Biochemist: What is the target, and where does the binder sit?

Structural biologist: It is a ClpS core domain-containing adaptor protein from Saccharomonospora, possibly just one domain of it. The binder, a nanobody, covers a site made of helices, strands and loops. All structures and binding effects here come from computation rather than measurement.

Biochemist: The target sequence is: MRSCDDAPVPDYQWFVRIHDDDTTSMIVALYLLHRLCGVAWPQAAQLTVAVQRKGFADVAACASRDEAEGLVVALQRGGLRATLRCR

The starting nanobody is: QVQLQESGGGLVQPGSSLRLSCAASGFEFSDFNMHWVRQAPGKGPEWVSSINNGGDLPNYATSVKGRFSISRDNPSKTLYLQMNSLRPEDSAVYYCAADKHIFIGSDLRVLYYRGQGTQVTVSS

Here is the predicted structure of the unmutated complex.
Amino acid sequence: MRSCDDAPVPDYQWFVRIHDDDTTSMIVALYLLHRLCGVAWPQAAQLTVAVQRKGFADVAACASRDEAEGLVVALQRGGLRATLRCR
Amino acid sequence: QVQLQESGGGLVQPGSSLRLSCAASGFEFSDFNMHWVRQAPGKGPEWVSSINNGGDLPNYATSVKGRFSISRDNPSKTLYLQMNSLRPEDSAVYYCAADKHIFIGSDLRVLYYRGQGTQVTVSS
């Protein structure tokens, strides 16, 4: 059995998830995914479609909680509903 | 063959500066996010800093913010960490790491590489 606290470095167990949000424009979401998460434009479009269809998508994976939290905060400041997940 | 080779570590006094370098080869450097992670004896690994593939979004652990500066030079395939105002608690092996997020539909996969590390020792 494996927990997030036991992972070796790097293990990329901390995921950043964005959620469907009726208030955020599609264009803002694409820009934030590209600018903040480093997602190429075609993949950002696929992720926004996935969010619309499934309600959420994982957009980044980080080896440490602190790194993932920083990204979640940055996405939230841009207006996206973002959360931190442990896998 | 993928390689990440760290250099620039050493033994220094508190308050000193060091600049770490990481030379990358065997992959498309400009596609990867880059990171510094450190590990002190008897402790778990600690994330230090990251920078996106374009080099314009640095991020830092709270413990080093304001003292350390990460940068990258994509043409020379080199990652840097400028470490100022070094303290004894900064002593560790510093590892260079690279990752690329690969999306298959909406399924996220991570490809990553890690170097062998360079020792930094801060001691009076």
């Amino acid at each position: 059995m494996r927990s997030c606290d036991d992972a070796p470095v790097p293990d990329y167990q901390w995921f950043v998830r964005i959620h469907d949000d009726d208030t955020t424009s599609m264009i803002v979401a694409l820009y934030l995914l590209h600018r903040l998460c480093g997602v190429a434009w075609p993949q950002a479009a696929q992720l926004t479609v996935a969010v619309q269809r499934k309600g959420f998508a994982d957009v980044a994976a980080c080896a440490s909680r602190d790194e993932a939290e920083g990204l979640v905060v940055a996405l939230q400041r841009g207006g996206l509903r973002a959360t931190l997940r442990c896998r | 063959q993928v390689q990440l080779q760290e250099s620039g570590g050493g033994l220094v006094q508190p308050g000193s500066s060091l600049r770490l370098s990481c030379a990358a080869s065997g992959f498309e450097f400009s596609d990867f996010n880059m990171h510094w992670v450190r590990q002190a004896p008897g402790k778990g690994p600690e994330w230090v800093s990251s920078i996106n593939n374009g080099g314009d979004l640095p991020n830092y652990a709270t413990s080093v913010k304001g003292r350390f500066s990460i940068s990258r030079d994509n043409p020379s395939k080199t990652l840097y960490l400028q470490m100022n105002s070094l303290r004894p608690e900064d002593s560790a092996v510093y590892y260079c790491a690279a990752d690329k997020h690969i999306f298959i539909g909406s399924d996220l996969r991570v490809l990553y590489y890690r170097g062998q590390g360079t020792q930094v020792t801060v001691s009076s």

Numbering is sequential along each chain, with no antibody scheme. Each variant is made from the template, the best design so far. Is G105P+L108Y+Y112A in CDR3 worth making?

Structural biologist: Probably not; binding is predicted to fall sharply. In the template, binder G105 grazes target Q46, L108 rests on target F15, D58, A60 and A61, and Y112 lies against target P10 and Y12. The variant cannot be placed reliably, and no single mutation can be blamed.

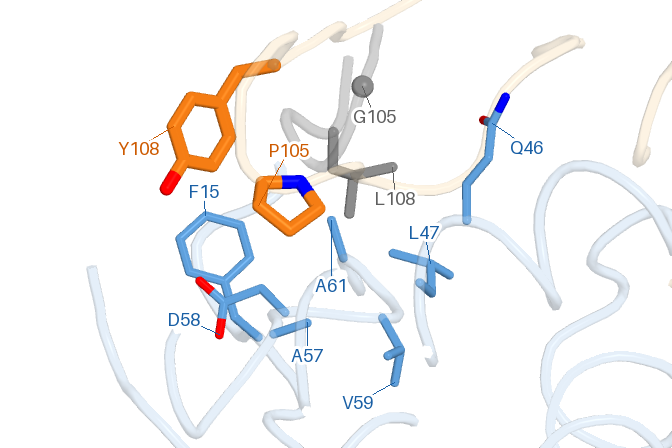
L108Y and G105P near target F15, Q46 and D58, with old side chains gray, new ones orange and target residues blue. Each close-up shows one of several predicted models, with close polar atoms joined by dashes; some don't hold up in repeat predictions, and the text doesn't count them.

Biochemist: Is V110N harmful or helpful to the complex?

Structural biologist: Harmful, by prediction. Binder V110, in CDR3, touches target Y12, and with asparagine no dependable pose emerges. A polar amide may suit that aromatic neighbour less than valine does.

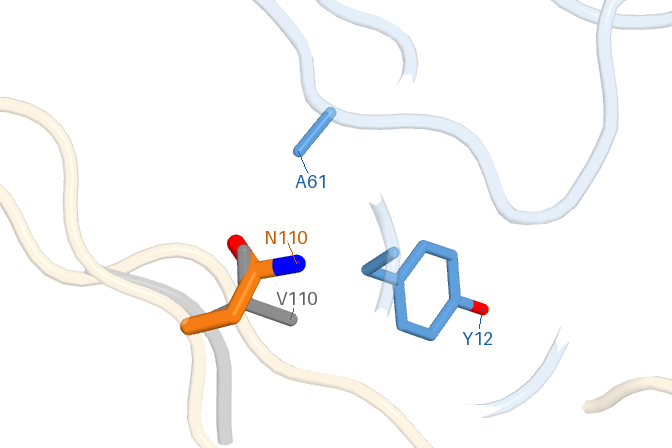
V110N beside target Y12 and A61.

Biochemist: Does S106R make binding stronger or weaker?

Structural biologist: Neither; predicted binding is about equal. The CDR3 serine hydrogen-bonds to target K54, whereas arginine lies against target A50 and K54. Bringing two positive charges together may offset the added packing. The template keeps serine.

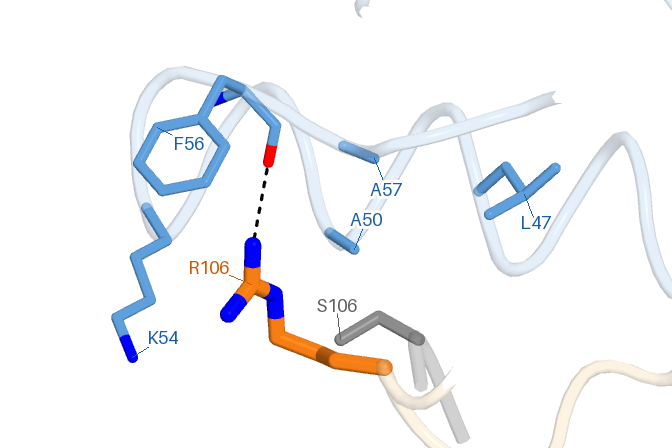
S106R beside target A50 and K54.

Biochemist: How does V110G compare with the template?

Structural biologist: Its predicted affinity falls far short. Glycine removes the side chain that meets target Y12, and the binding position becomes uncertain. Lost packing or a floppier CDR3 could be responsible.

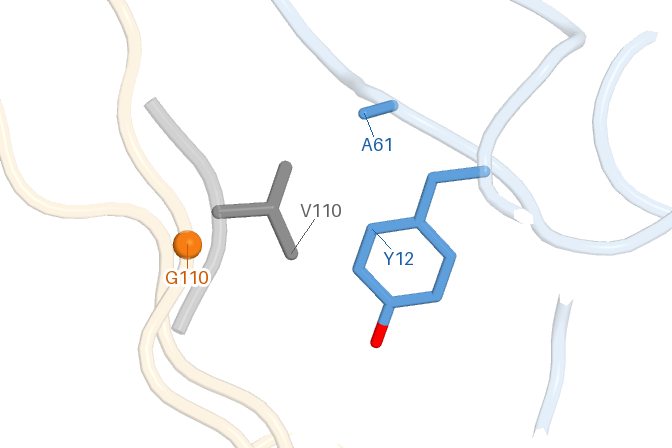
V110G beside target Y12 and A61.

Biochemist: Would D99L be worth it?

Structural biologist: Not for binding; no change is expected, so the template stays. This CDR3 position loses its hydrogen bond to target Y12 but still leans on that residue. Binder W47 gains contact with target A63, while binder H101 and V110 lose their packing against target A61 and Y12, respectively. These changes may cancel.

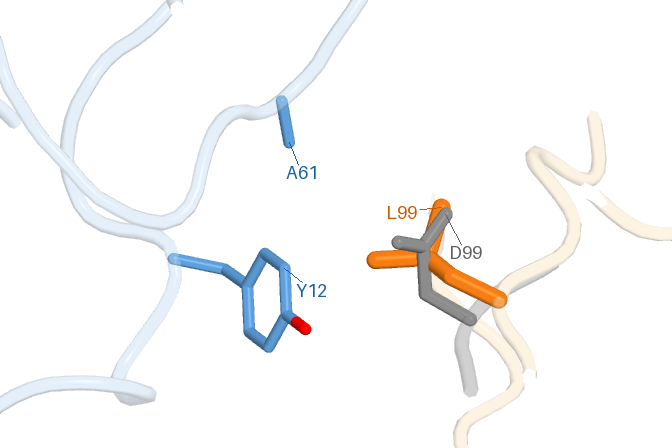
D99L beside target Y12 and A61.

Biochemist: Does S50Y+L57E+G105Q help or harm?

Structural biologist: It is predicted to harm binding badly. In the template's CDR2, S50 hydrogen-bonds to target E67 and L57 touches target L36, while G105 in CDR3 brushes target Q46. The variant has no trustworthy pose. Crowding by tyrosine or a charge beside target L36 could matter, but the effects are not separated.

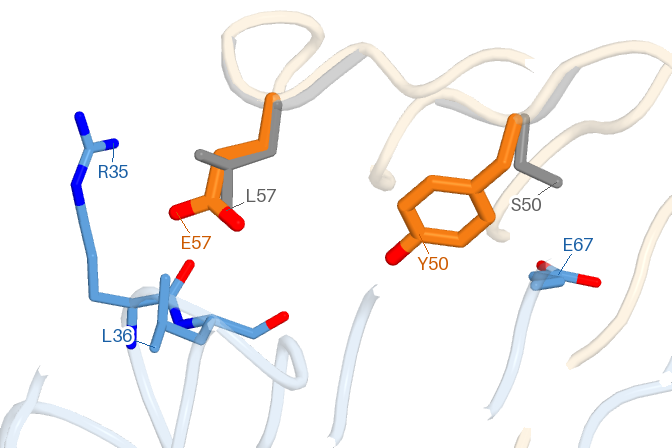
L57E and S50Y near target R35, L36 and E67, with the variant laid onto the template's pose.

Biochemist: Stronger or weaker for L57F+D99L+H101N?

Structural biologist: Stronger in the prediction, and it becomes the template. Binder F57 reaches target L71 and A74 as well as L36, a nonpolar patch suited to a ring. L99 keeps packing against target Y12 without the hydrogen bond, and N101 keeps histidine's bond to the target A61 backbone with less packing. Binder W47 gains target A63, while binder N52 bonds to the backbone of target R35 and binder D56 packs against that arginine. D99L alone is neutral, but the credit cannot be divided further.

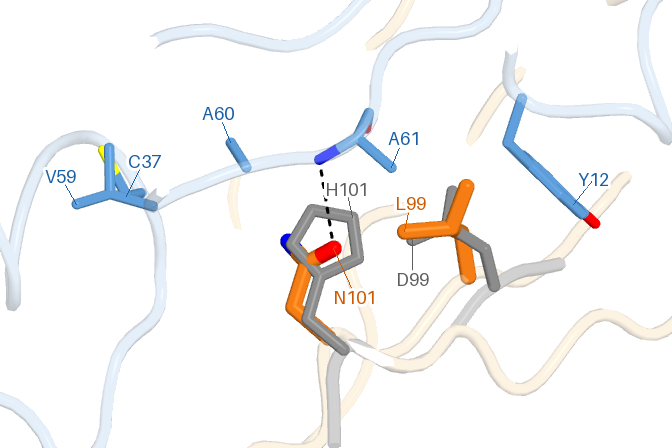
H101N and D99L near target Y12, A60 and A61.

Biochemist: How does L99N measure up to this template?

Structural biologist: It falls far short in predicted affinity. Leucine rests on target Y12, whereas asparagine leaves the complex without a reliable pose. Polarity alone does not explain this, since aspartate matches leucine in the starting design.

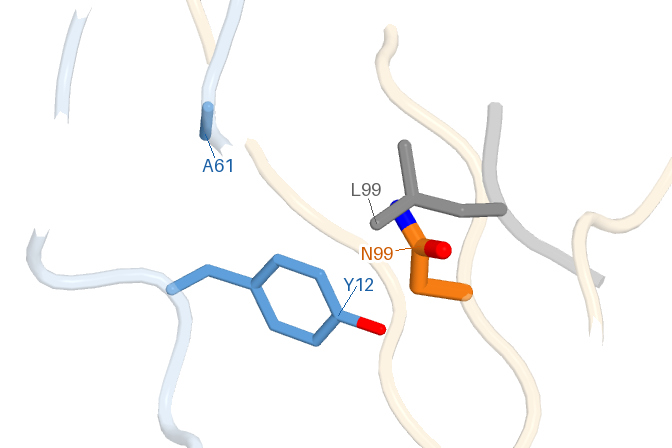
L99N beside target Y12 and A61.

Biochemist: Is G54Y worthwhile?

Structural biologist: Probably, yes. A gain in binding is predicted, and it is carried forward. The CDR2 glycine has no consistent partner, but tyrosine lies against target H34 and R35 and hydrogen-bonds to H34, plausibly extending the interface along that helix. Binder N101 also gains a bond to the target C37 backbone, while binder D56 loses its packing against R35.

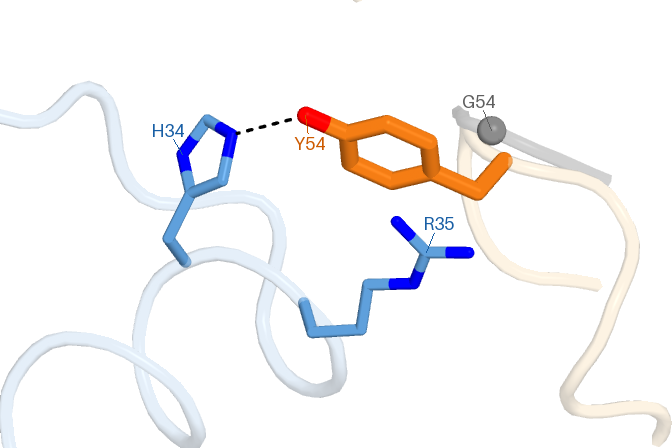
G54Y beside target H34 and R35.

Biochemist: Is Y112F harmful or helpful?

Structural biologist: Harmful, as modelled. Binder Y112 sits against target Y12, which phenylalanine only skims. The hydroxyl may help position the ring, though it shows no hydrogen bond to the target.

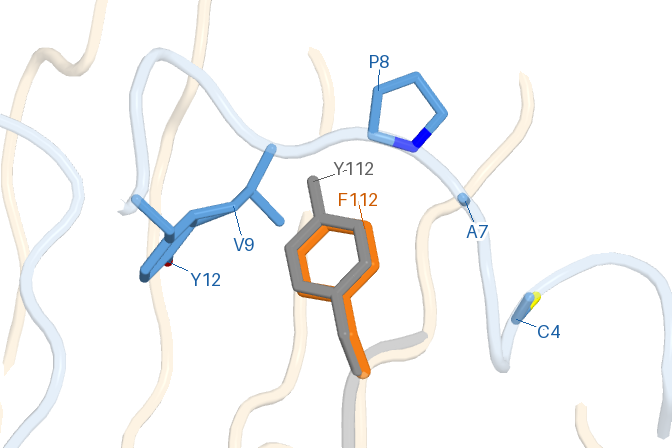
Y112F near target P8, V9 and Y12.

Biochemist: And Y112V, stronger or weaker?

Structural biologist: Neither; computed binding is about equal, and tyrosine stays. Valine preserves the contact with target Y12, suggesting that in this template the contact matters more than having a ring.

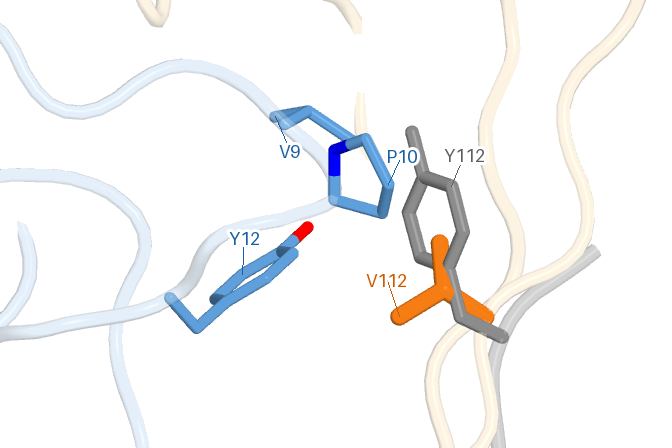
Y112V near target V9, P10 and Y12.

Biochemist: Where does F57Y stand against the template?

Structural biologist: It falls short in predicted binding. Tyrosine keeps target L36 and A74 and adds a hydrogen bond to the target G70 backbone, but loses target L71. The new bond apparently does not repay a poorer nonpolar fit.

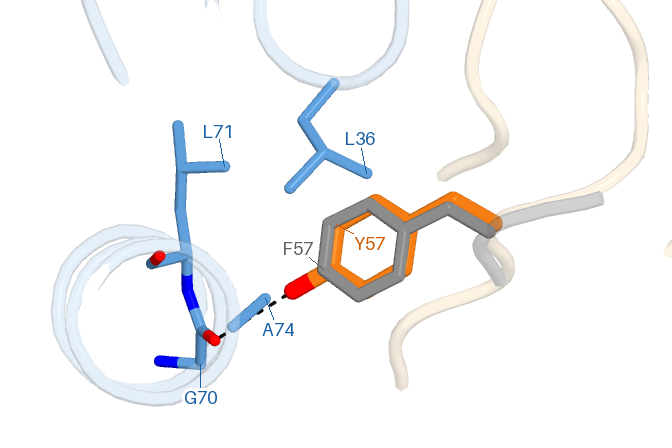
F57Y among target L36, G70, L71 and A74.

Biochemist: Is F103D worth making?

Structural biologist: Probably not; binding is expected to fall. Binder F103, in CDR3, covers target V39, Q43, L47 and V59. Aspartate holds no lasting contact, the pose shifts, and binder N101 loses its bond to the target A61 backbone. A short, charged side chain seems ill suited to this largely hydrophobic patch.

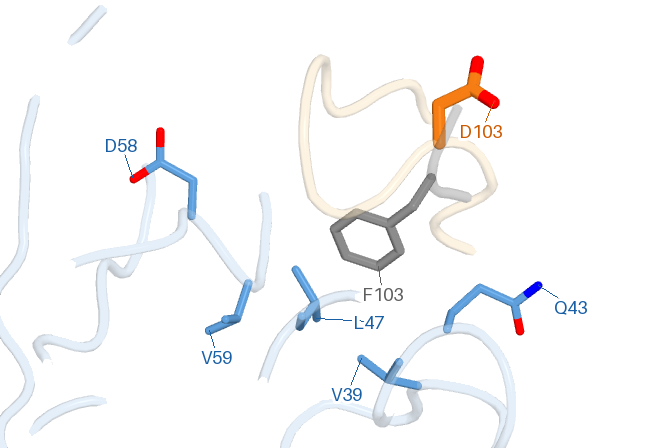
F103D near target V39, Q43, L47 and V59.

Biochemist: Does N101L help or harm the complex?

Structural biologist: It harms predicted binding. Both side chains touch target A60, but leucine cannot make asparagine's hydrogen bonds to the backbone of target C37 and A61. That loss probably outweighs binder V110 regaining target Y12.

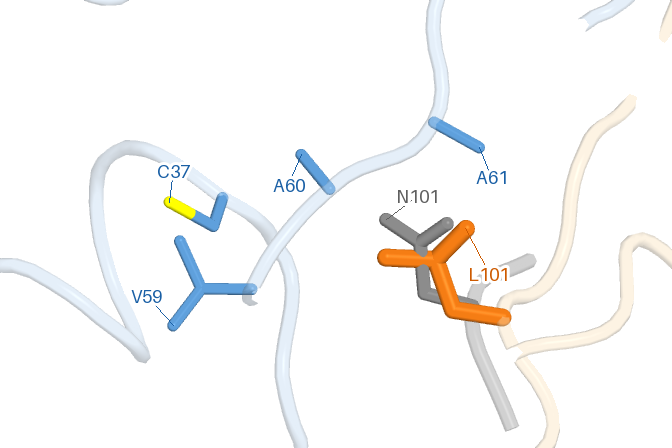
N101L near target C37, A60 and A61.

Biochemist: Is binding stronger or weaker with I102L?

Structural biologist: Neither; it is predicted to be about equal. Neither side chain at this CDR3 position engages the target steadily, which fits the result. Isoleucine stays.

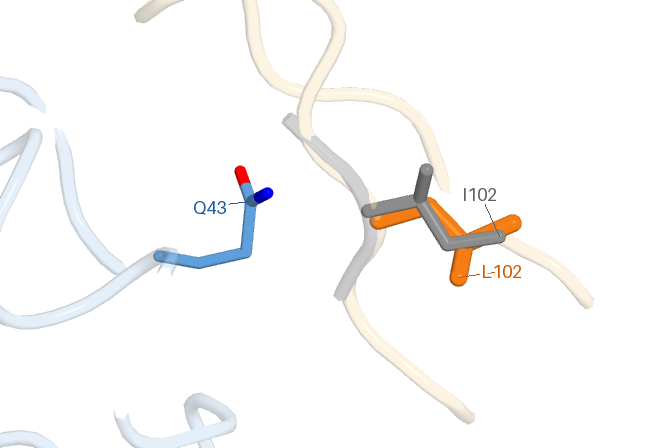
I102L near target Q43.

Biochemist: How does L99W compare with the template?

Structural biologist: It outperforms the template in predicted affinity and replaces it. Leucine touches only target Y12, while tryptophan spans target V9, Y12, A61, C62 and A63 and hydrogen-bonds to the A61 backbone. Its broad ring and NH donor probably both contribute. Binder V110 regains target Y12 as binder Y112 loses it, and N101 loses its bond to target C37.

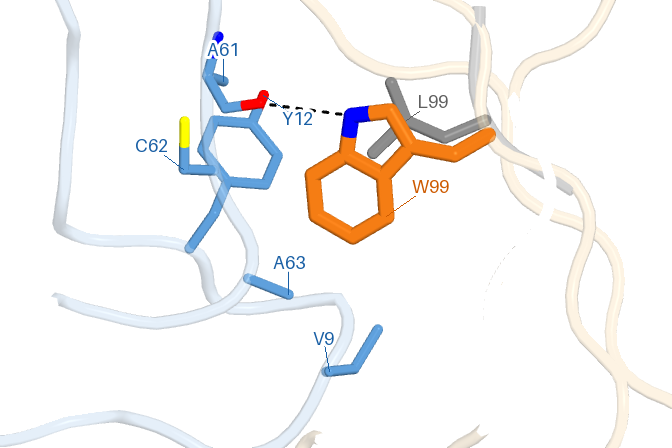
L99W among target V9, Y12, A61, C62 and A63.

Biochemist: Would N33I be worth it?

Structural biologist: Probably, yes. Binding is predicted to improve, and the mutation is kept. In CDR1, asparagine only grazes target C37 and G38, and isoleucine adds an equally light touch on target L36. Binder H35 gains a hydrogen bond to target E67, and N101 recovers its bond to the target C37 backbone. Isoleucine's own contacts explain little, so the benefit may be indirect.

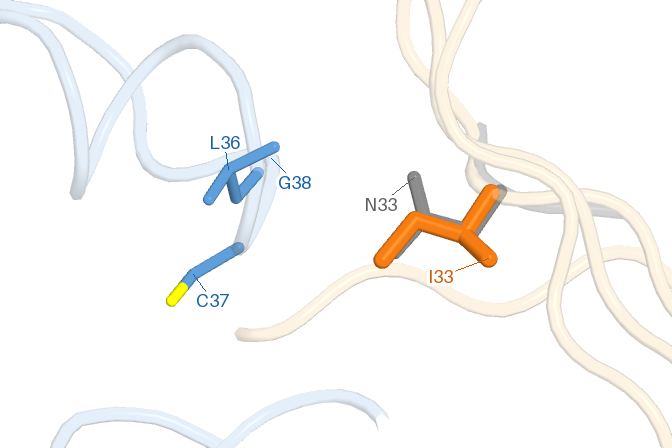
N33I near target L36, C37 and G38.

Biochemist: Which design is best overall?

Structural biologist: The one carrying N33I+G54Y+L57F+D99W+H101N. Its predicted binding is far better than the starting design's, and its interface is modelled with confidence.

Its sequence is: QVQLQESGGGLVQPGSSLRLSCAASGFEFSDFIMHWVRQAPGKGPEWVSSINNYGDFPNYATSVKGRFSISRDNPSKTLYLQMNSLRPEDSAVYYCAAWKNIFIGSDLRVLYYRGQGTQVTVSS

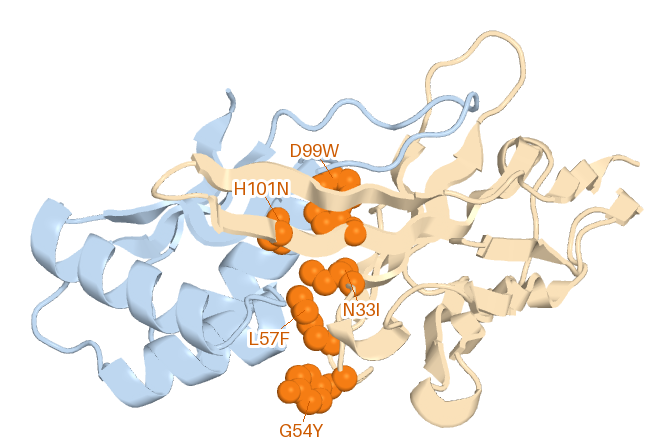
The whole final complex, with the target pale blue, the binder pale orange and side chains that differ from the start as orange spheres.

Biochemist: So what does this target want from a binder?

Structural biologist: The predictions favor aromatic side chains on several patches: binder F57 on target L36, L71 and A74; F103 on target V39, L47 and V59; W99 between target Y12 and A61 to A63; and Y54 on target H34 and R35. Nonpolar L108 and V110 extend the binder's coverage to target F15 and Y12, and isoleucine is favored at binder position 33.

They also favor hydrogen bonds from binder N101 and W99 to the target backbone. Around these, binder H35 and S50 bond to target E67, binder D56 forms a salt bridge with target R35, and the binder's framework W47 lies on target A63, S64, D66 and E67, though none of those four positions is tested alone.

The predictions argue against aspartate at binder position 103, leucine at 101, tyrosine at 57, asparagine at 99, asparagine or glycine at 110, and phenylalanine at 112, as well as the combinations G105P+L108Y+Y112A and S50Y+L57E+G105Q.